Mutations at the interface of a nanobody and an archaeal glutaredoxin family protein

The starting design was a nanobody (VHH) of 117 residues, modelled against a glutaredoxin family protein from Archaea. Its CDR2 lay against a helix of the target, while CDR3 reached from that helix to the strands and a loop.

Target sequence: MRFVLYQMETCPFCKHFRRMFFRDVPDGETVMLSGHEDPGWIEYSLDYVPTVIAYDEEGREADRLGAERLVGINRDRWEEWKDRVMKES

Starting design: QVQLQESGGGLVQAGGSLRLSCKASGIILSDAVVTWYRQAPGKERELVALINRRGRTYTVDSVKGRFTISRDNVQNTVYLEMNNLKPEDTAVYYCNARRGPPGEQYWGQGTQVTVSS

In silico complex, binder last:
Amino acid sequence: MRFVLYQMETCPFCKHFRRMFFRDVPDGETVMLSGHEDPGWIEYSLDYVPTVIAYDEEGREADRLGAERLVGINRDRWEEWKDRVMKES
Amino acid sequence: QVQLQESGGGLVQAGGSLRLSCKASGIILSDAVVTWYRQAPGKERELVALINRRGRTYTVDSVKGRFTISRDNVQNTVYLEMNNLKPEDTAVYYCNARRGPPGEQYWGQGTQVTVSS
């Protein structure tokens, strides 16, 4: 599995989550969106940031974990989702 | 393996229209994000339009209202319909397809569009 974090510089939830993401996935990748007008919102079908997408060995999206509006991604959601996705790989 | 082939380029007068095609083999374009880029002489390659797997589109401001991206899933082809062409639109146009993470992508060889005044 390859994990990619999609984030935005001005997003406080992204700043907090980024530290947790790289702690658990030190070789993870990230994409920084420049703002709400960034083509990445359409390109990656993003509704919220932060969003983590897991890709399989063939580069297909296996699953994603997105922030909830005005809440972000808390530790319990992240750890439960990550552990499930890693067992399925 | 994966091949993308652009066609439909050529010489056209300002105000004219062209339709570019990107036909694929070895990849299903409805499972990919397809992006048209262009590169004018002496300039960096720039994004023009994209269509995602769900059929949503993005078009840069400089061509908004003039260019339309679309996909034909039966023909496995993506189009760029270009209307009201301007000399500033003169460039080599490239088709790009990506199925997954950023960096795993395929390119066509490009098609020349020349708009004369």
């Amino acid at each position: 599995m390859r994990f990619v974090l999609y984030q935005m510089e001005t997003c406080p939830f992204c700043k907090h989550f980024r530290r947790m993401f790289f702690r658990d996935v030190p070789d993870g990748e990230t994409v920084m969106l420049s703002g709400h007008e960034d083509p990445g919102w359409i390109e990656y079908s993003l509704d919220y940031v932060p969003t983590v997408i897991a890709y399989d060995e063939e580069g297909r999206e296996a699953d994603r974990l997105g922030a909830e509006r005005l809440v972000g991604i808390n530790r319990d959601r992240w750890e439960e989702w990550k552990d499930r996705v890693m067992k399925e790989s | 393996q994966v091949q993308l082939q652009e066609s439909g380029g050529g010489l056209v007068q300002a105000g004219g229209s062209l339709r570019l095609s990107c036909k694929a083999s070895g990849i299903i374009l409805s499972d990919a994000v397809v992006t048209w880029y262009r590169q004018a002489p002496g300039k960096e390659r720039e994004l023009v339009a994209l269509i995602n797997r769900r059929g949503r589109t993005y078009t840069v401001d400089s061509v908004k209202g003039r260019f339309t991206i679309s996909r034909d899933n039966v023909q496995n082809t993506v189009y760029l319909e270009m209307n009201n062409l301007k000399p500033e639109d003169t460039a080599v146009y490239y088709c790009n397809a990506r199925r997954g993470p950023p960096g795993e992508q395929y390119w066509g060889q490009g098609t020349q569009v020349t708009v004369s005044s």

All structures and binding effects described here were computed, and none was measured. Residues are numbered sequentially along each chain, not by an antibody scheme.

At the helix, the binder's V33, L50 and R98 surrounded target E43, with R98 forming a salt bridge. The binder's N52, R56 and Y58 gathered around target I42, and its R53 paired with target E61. In CDR3, P101 rested against target R2, Y55 and G59, and P102 against target V4, V31 and Y44. Each trial mutated the working design, meaning the best design found up to that point.

1. The CDR2 mutations L50D and R56A together decreased predicted affinity greatly. L50 had rested against target E43, and R56 against target I42, but the mutant could not be placed reliably. Aspartate beside a glutamate would invite repulsion, and alanine would cover less of the isoleucine, so either mutation could have been responsible.

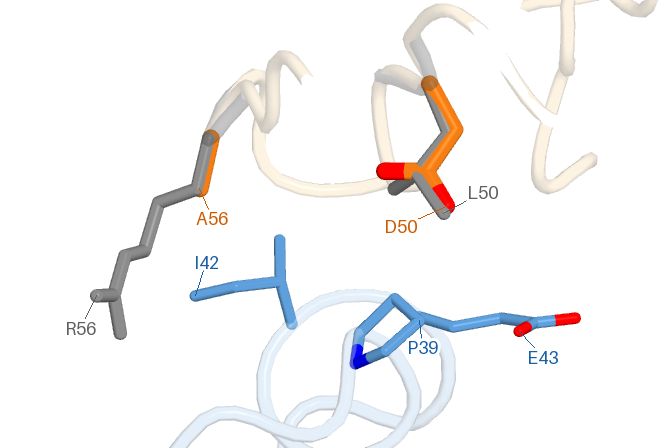
L50D and R56A are overlaid on the earlier design's pose, with old side chains in gray, new ones in orange and target P39, I42 and E43 in blue. Dashes in these pictures mark polar contacts in a single prediction; the discussion ignores those that don't recur across predictions.

2. With R98Q in CDR3, computed binding went down. The arginine had lain against target E43 and formed a salt bridge with it, whereas the glutamine variant had no dependable binding mode. Glutamine is polar but uncharged, which suggested that the ion pair helped to hold the binder at the helix.

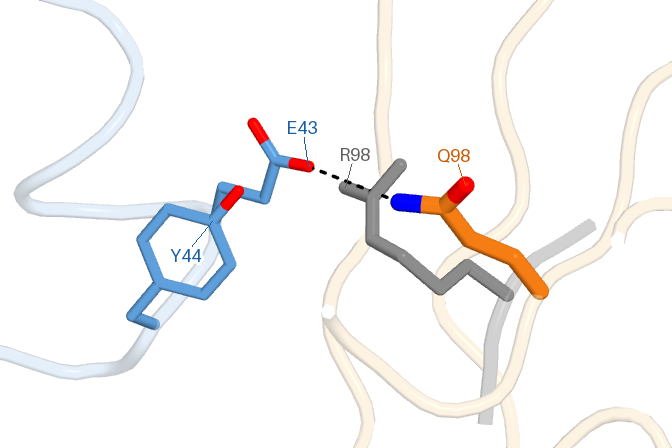
R98Q is shown with target E43 and Y44.

3. N52D and R54L, both in CDR2, were predicted to weaken binding severely. N52 had hydrogen-bonded to target S45 and the backbone of target I42, while R54 leaned on S45. The mutant's position was uncertain. Aspartate lacks the amide hydrogens of asparagine, a plausible cost that could not be separated from the effect of the leucine.

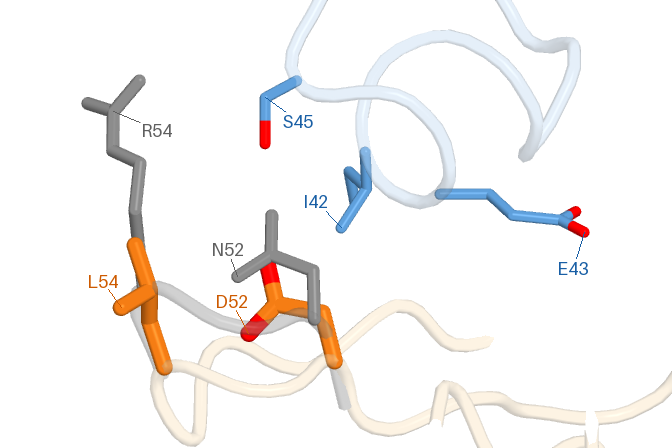
N52D and R54L are shown with target I42, E43 and S45.

4. Combining Y58G in CDR2 with G100N in CDR3 sent computed binding far down. Y58 had covered target P39 and I42, and G100 had only grazed target Y44, Y55 and G59. No trustworthy complex emerged. Removing the ring may have uncovered a nonpolar patch, and replacing the glycine may have strained CDR3.

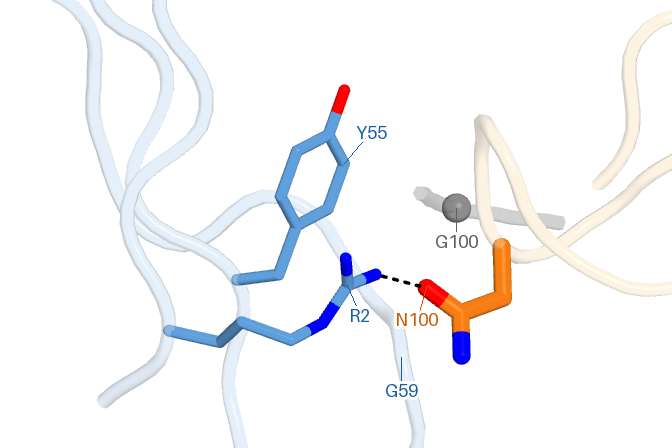
G100N is shown with target R2, Y55 and G59.

5. When R54G in CDR2 was paired with Q105R in CDR3, predicted affinity increased, and both entered the working design. Position 54 gave up its contact with target S45, while position 105, previously unengaged, formed a salt bridge with target E43. The binder's R98 also gained a hydrogen bond to the E43 backbone, and its P102 reached target Y6. Added positive charge at the glutamate was a likely explanation, although neither mutation was tried alone.

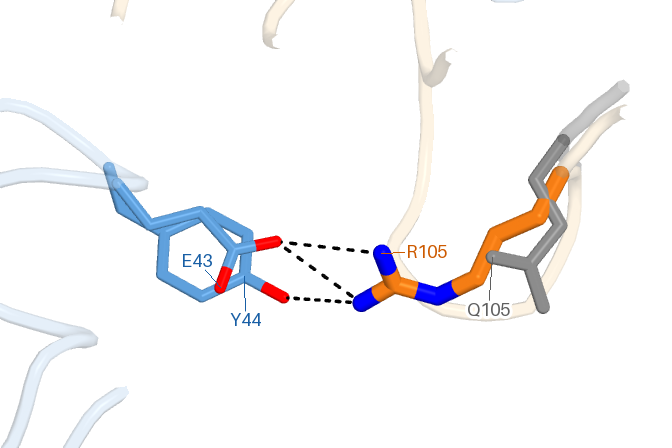
Q105R is shown with target E43 and Y44.

6. The single CDR3 mutation G100R produced a large decrease in predicted affinity. The glycine had merely brushed target Y55 and G59, yet the arginine variant could not be positioned with confidence. Such light contacts did not explain the loss. The loop may have needed the backbone freedom of glycine, or the new charge may have been repelled by target R60.

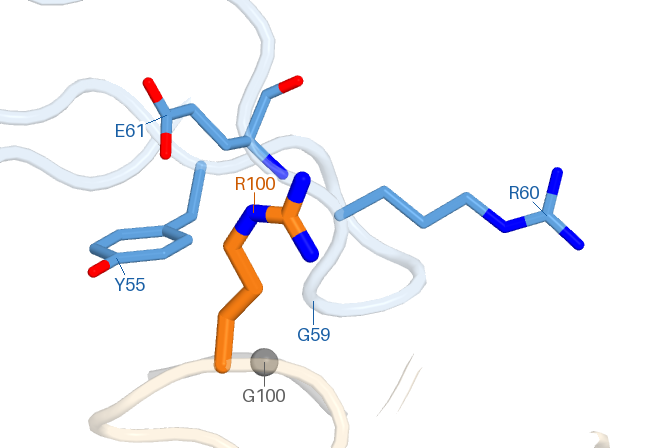
G100R is shown with target Y55, G59, R60 and E61.

7. After L50V and Y58L in CDR2, computed binding went down steeply. L50 had been in contact with target I42 and E43, and Y58 with target P39 and I42; the new contacts could not be established. Both replacements were nonpolar but smaller, hinting that reach and shape mattered along this helix as well as hydrophobicity.

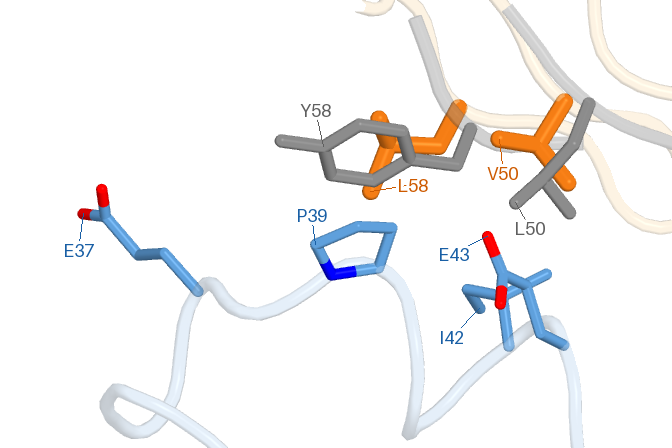
Y58L and L50V are shown with target E37, P39, I42 and E43.

8. R56I in CDR2 and P102W in CDR3 were predicted to weaken binding greatly. R56 had lain along target I42, and P102 had nestled among target V4, Y6, V31 and Y44. The mutant had no well-defined position. Tryptophan may have been too bulky for the proline's site, though the change at position 56 could also have contributed.

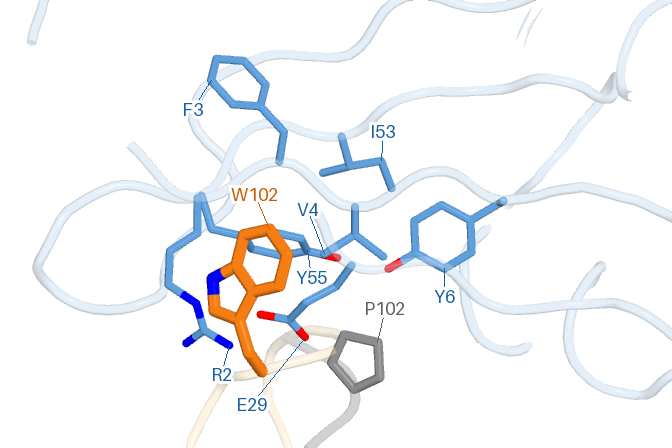
P102W is overlaid on the earlier design's pose, with target R2, F3, V4, Y6, E29, I53 and Y55.

9. The single CDR3 mutation P101L was predicted to strengthen binding and was carried forward. Leucine kept the proline's contacts with target R2, Y55 and G59 and added a main-chain hydrogen bond to the G59 backbone. Unlike proline, leucine has a backbone NH and no ring to restrict it, so the gain may have come from the main chain as much as the side chain.

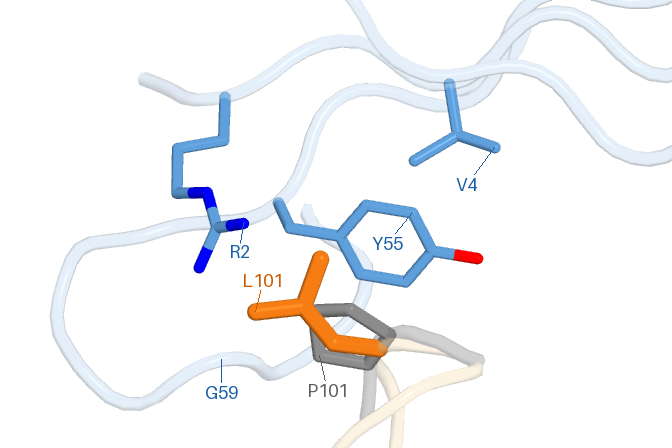
P101L is shown with target R2, V4, Y55 and G59.

10. With V33P in CDR1 and R99E in CDR3, predicted affinity decreased. Proline still touched target E43, as valine had. R99 had sat near the like-charged target R60, but glutamate only skimmed target G59 and R60 and formed no salt bridge. Meanwhile the binder's R53 came close to target R64. That repulsion, or proline's constraint on CDR1, may have outweighed any relief at position 99.

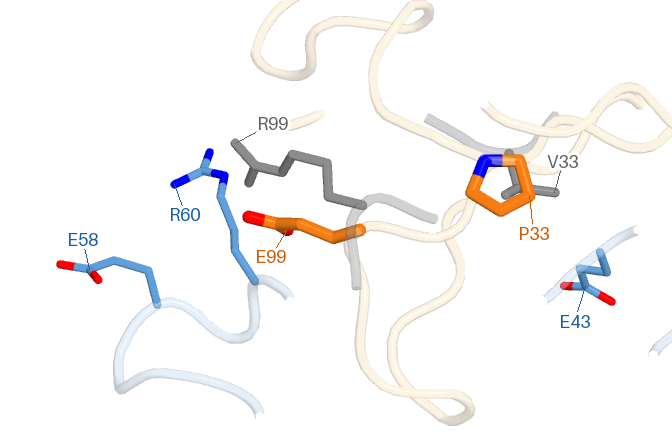
V33P and R99E are shown with target E43, E58 and R60.

11. G100Y and R105D, both in CDR3, drove computed binding far down. Tyrosine lay against target Y55, G59, R60 and E61, a fuller fit than glycine's, but aspartate lost R105's salt bridge to target E43 and hydrogen bond to target Y44. The binder's R98 also let go of Y44 and the E43 backbone, its P102 left target V4, and its D61 approached the like-charged target E37. The added packing apparently could not offset these losses.

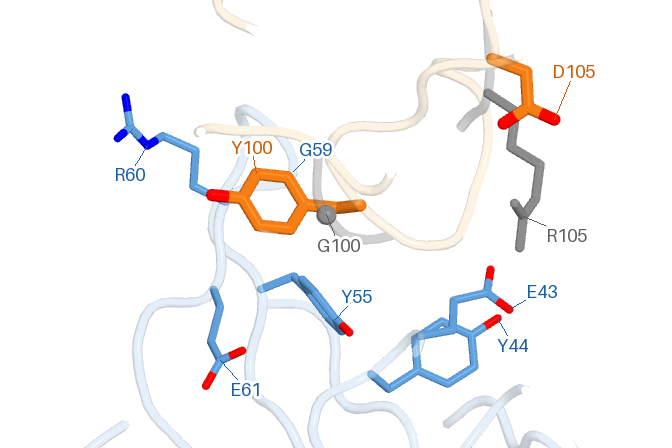
G100Y and R105D are shown with target E43, Y44, Y55, G59, R60 and E61.

12. The CDR3 pair R98K and L101P decreased predicted affinity sharply. Lysine kept the salt bridge with target E43 but not the hydrogen bond to its backbone, and restoring proline removed the main-chain bond to target G59. The binder's R105 also lost its bond to target Y44. Although binder R99 no longer sat close to target R60, the missing hydrogen bonds seemed to count for more.

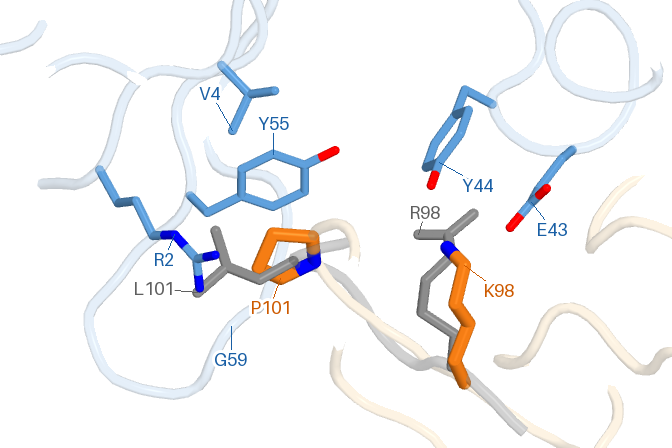
L101P and R98K are shown with target R2, V4, E43, Y44, Y55 and G59.

13. R99L in CDR3 left computed binding about the same, and the working design kept its arginine. Leucine replaced the close approach of like charges with packing against target R60. The exchange looked chemically favorable, and the contacts did not explain why it brought no clear benefit.

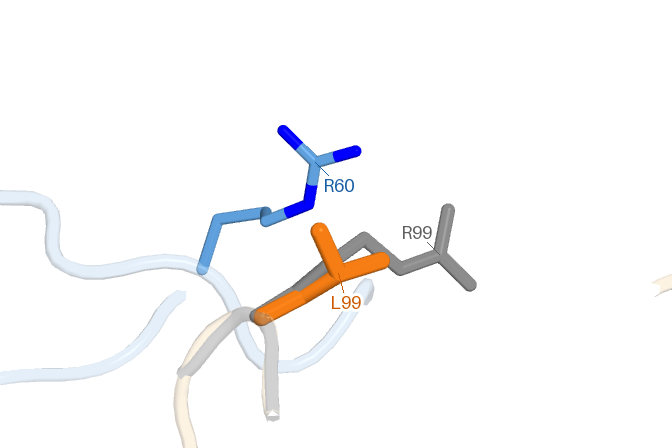
R99L is shown with target R60.

14. N52Y in CDR2 and L101N in CDR3 were predicted to weaken binding by a wide margin, and no reliable arrangement was found. Tyrosine probably could not reproduce the short-reach hydrogen bonds of N52 to target I42 and S45. Asparagine at position 101 would also offer less nonpolar surface than leucine had presented to target R2, Y55 and G59.

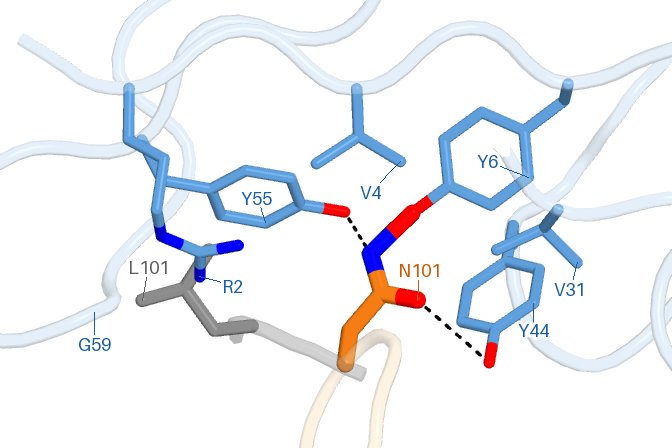
L101N is shown with target R2, V4, Y6, V31, Y44, Y55 and G59.

15. With L50D and N52V in CDR2, computed binding went down heavily. L50 had covered target I42 and E43, and N52 had bonded to target I42 and S45, but the mutant's contacts were unresolved. As in trial 1, aspartate would face an acidic residue, while the valine side chain could form no hydrogen bonds. Their separate costs remained unknown.

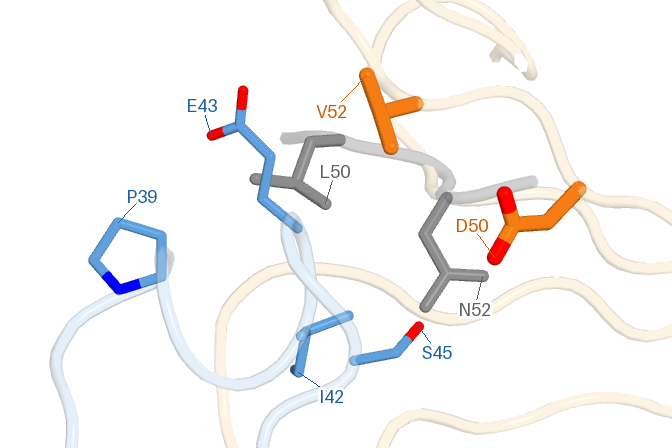
N52V and L50D are shown with target P39, I42, E43 and S45.

16. With V33A in CDR1 and R99L in CDR3, computed binding went up, and both joined the working design. Leucine again settled against target R60. Alanine made only glancing contact with target E43, where valine had packed, and the binder's N52 and R98 now closed against that glutamate. Since R99L alone had made little difference, the gain appeared to need V33A, by itself or with the leucine, perhaps because a smaller residue made room for its neighbors.

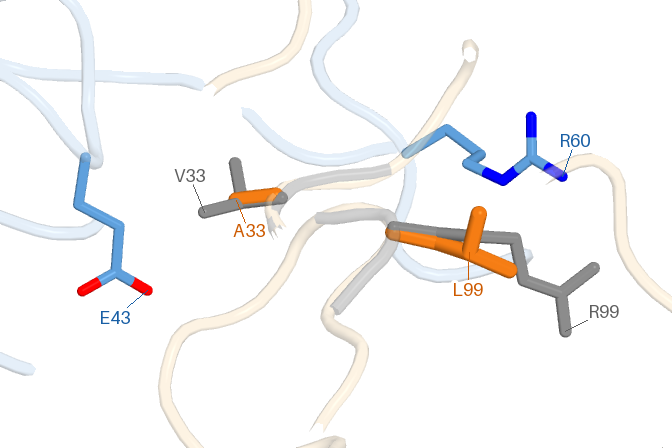
R99L and V33A are shown with target E43 and R60.

17. N52D in CDR2 and L99V in CDR3 brought a large decrease in predicted affinity. Aspartate still touched target I42 but lost the hydrogen bonds to its backbone and to target S45, while valine fell short of target R60. Binder positions 52 and 98 stopped packing against target E43, although A33 moved onto it. The binder's R53 gained a salt bridge to target E61 but also neared target R64. The lost bonds supported a role for the asparagine amide without isolating it.

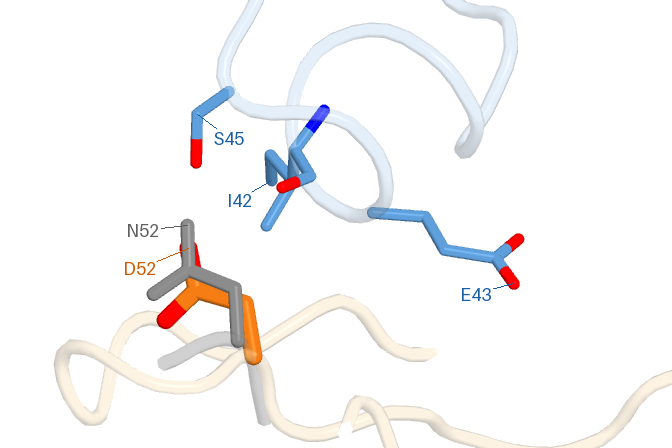
N52D is shown with target I42, E43 and S45.

18. Y58W in CDR2 and L99S in CDR3 were predicted to weaken binding. Tryptophan covered target P39 and I42 as tyrosine had, whereas serine made no lasting contact in place of leucine's with target R60. The binder's R98 also lost its packing against target E43. The contacts pointed toward position 99, but a cost from the larger ring could not be excluded.

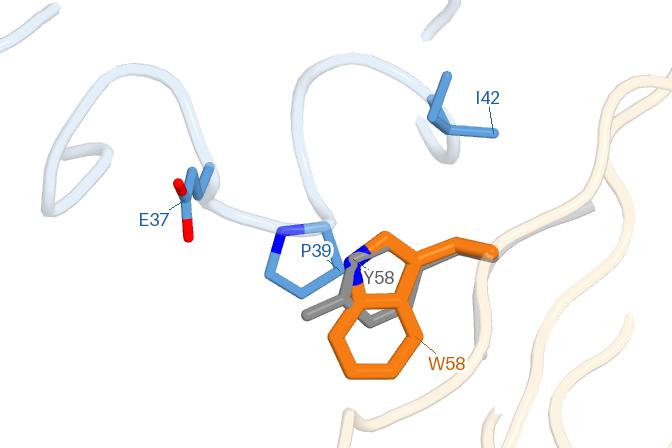
Y58W is shown with target E37, P39 and I42.

19. Following P102V and R105Y in CDR3, predicted affinity decreased greatly, and the binder's placement became uncertain. Proline had fitted among target V4, Y6, V31 and Y44, and arginine had bonded to target E43 and Y44. Valine might have loosened the loop, and tyrosine could not supply the salt bridge.

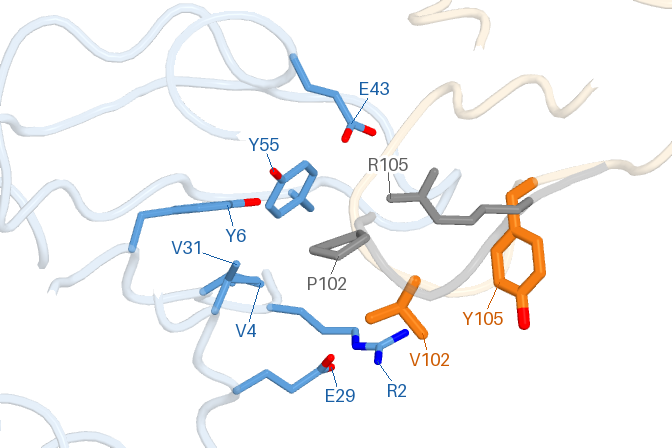
P102V and R105Y are overlaid on the earlier design's pose, with target R2, V4, Y6, E29, V31, E43 and Y55.

The best design overall came from trial 16 and carried V33A, R54G, R99L, P101L and Q105R. Its predicted affinity was far higher than that of the starting design, and its interface was modelled with confidence.

Final design: QVQLQESGGGLVQAGGSLRLSCKASGIILSDAAVTWYRQAPGKERELVALINRGGRTYTVDSVKGRFTISRDNVQNTVYLEMNNLKPEDTAVYYCNARLGLPGERYWGQGTQVTVSS

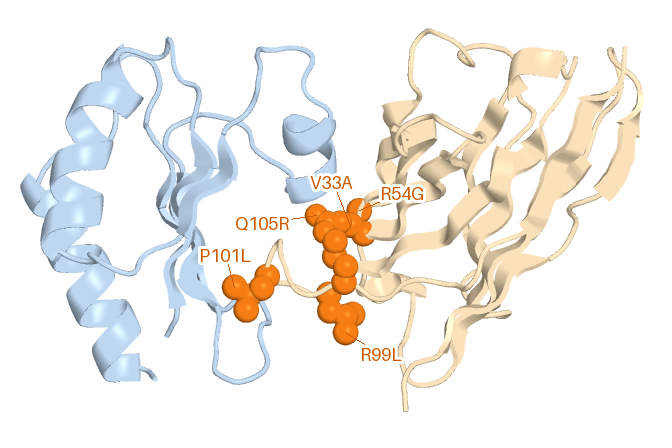
The final complex is shown with the target in pale blue, the binder in pale orange and the side chains that differ from the start as orange spheres.

At the target's helix, the predictions favored positive charge and hydrogen bonding around E43, supplied by binder arginines 98 and 105, with a small residue at position 33. They favored asparagine at binder position 52 for bonding to target I42 and S45. Target P39 and I42 were covered by nonpolar surface from the binder's L50 and Y58, assisted by R56 and framework L47.

Across the strands and loop, the predictions favored glycine at binder position 100, a leucine at 101 able to bond with the backbone of target G59, and a compact proline at 102 among the target's valines and tyrosines. The binder's L99 lay against target R60, and its E104, never varied, paired with target R2.

The predictions disfavored glutamine at binder position 98 and arginine at 100, each tried alone. On the less direct evidence of paired mutations, they also argued against aspartate at 50, 52 or 105, near the target's E43, and against removing the aromatic ring at 58 or the proline at 102.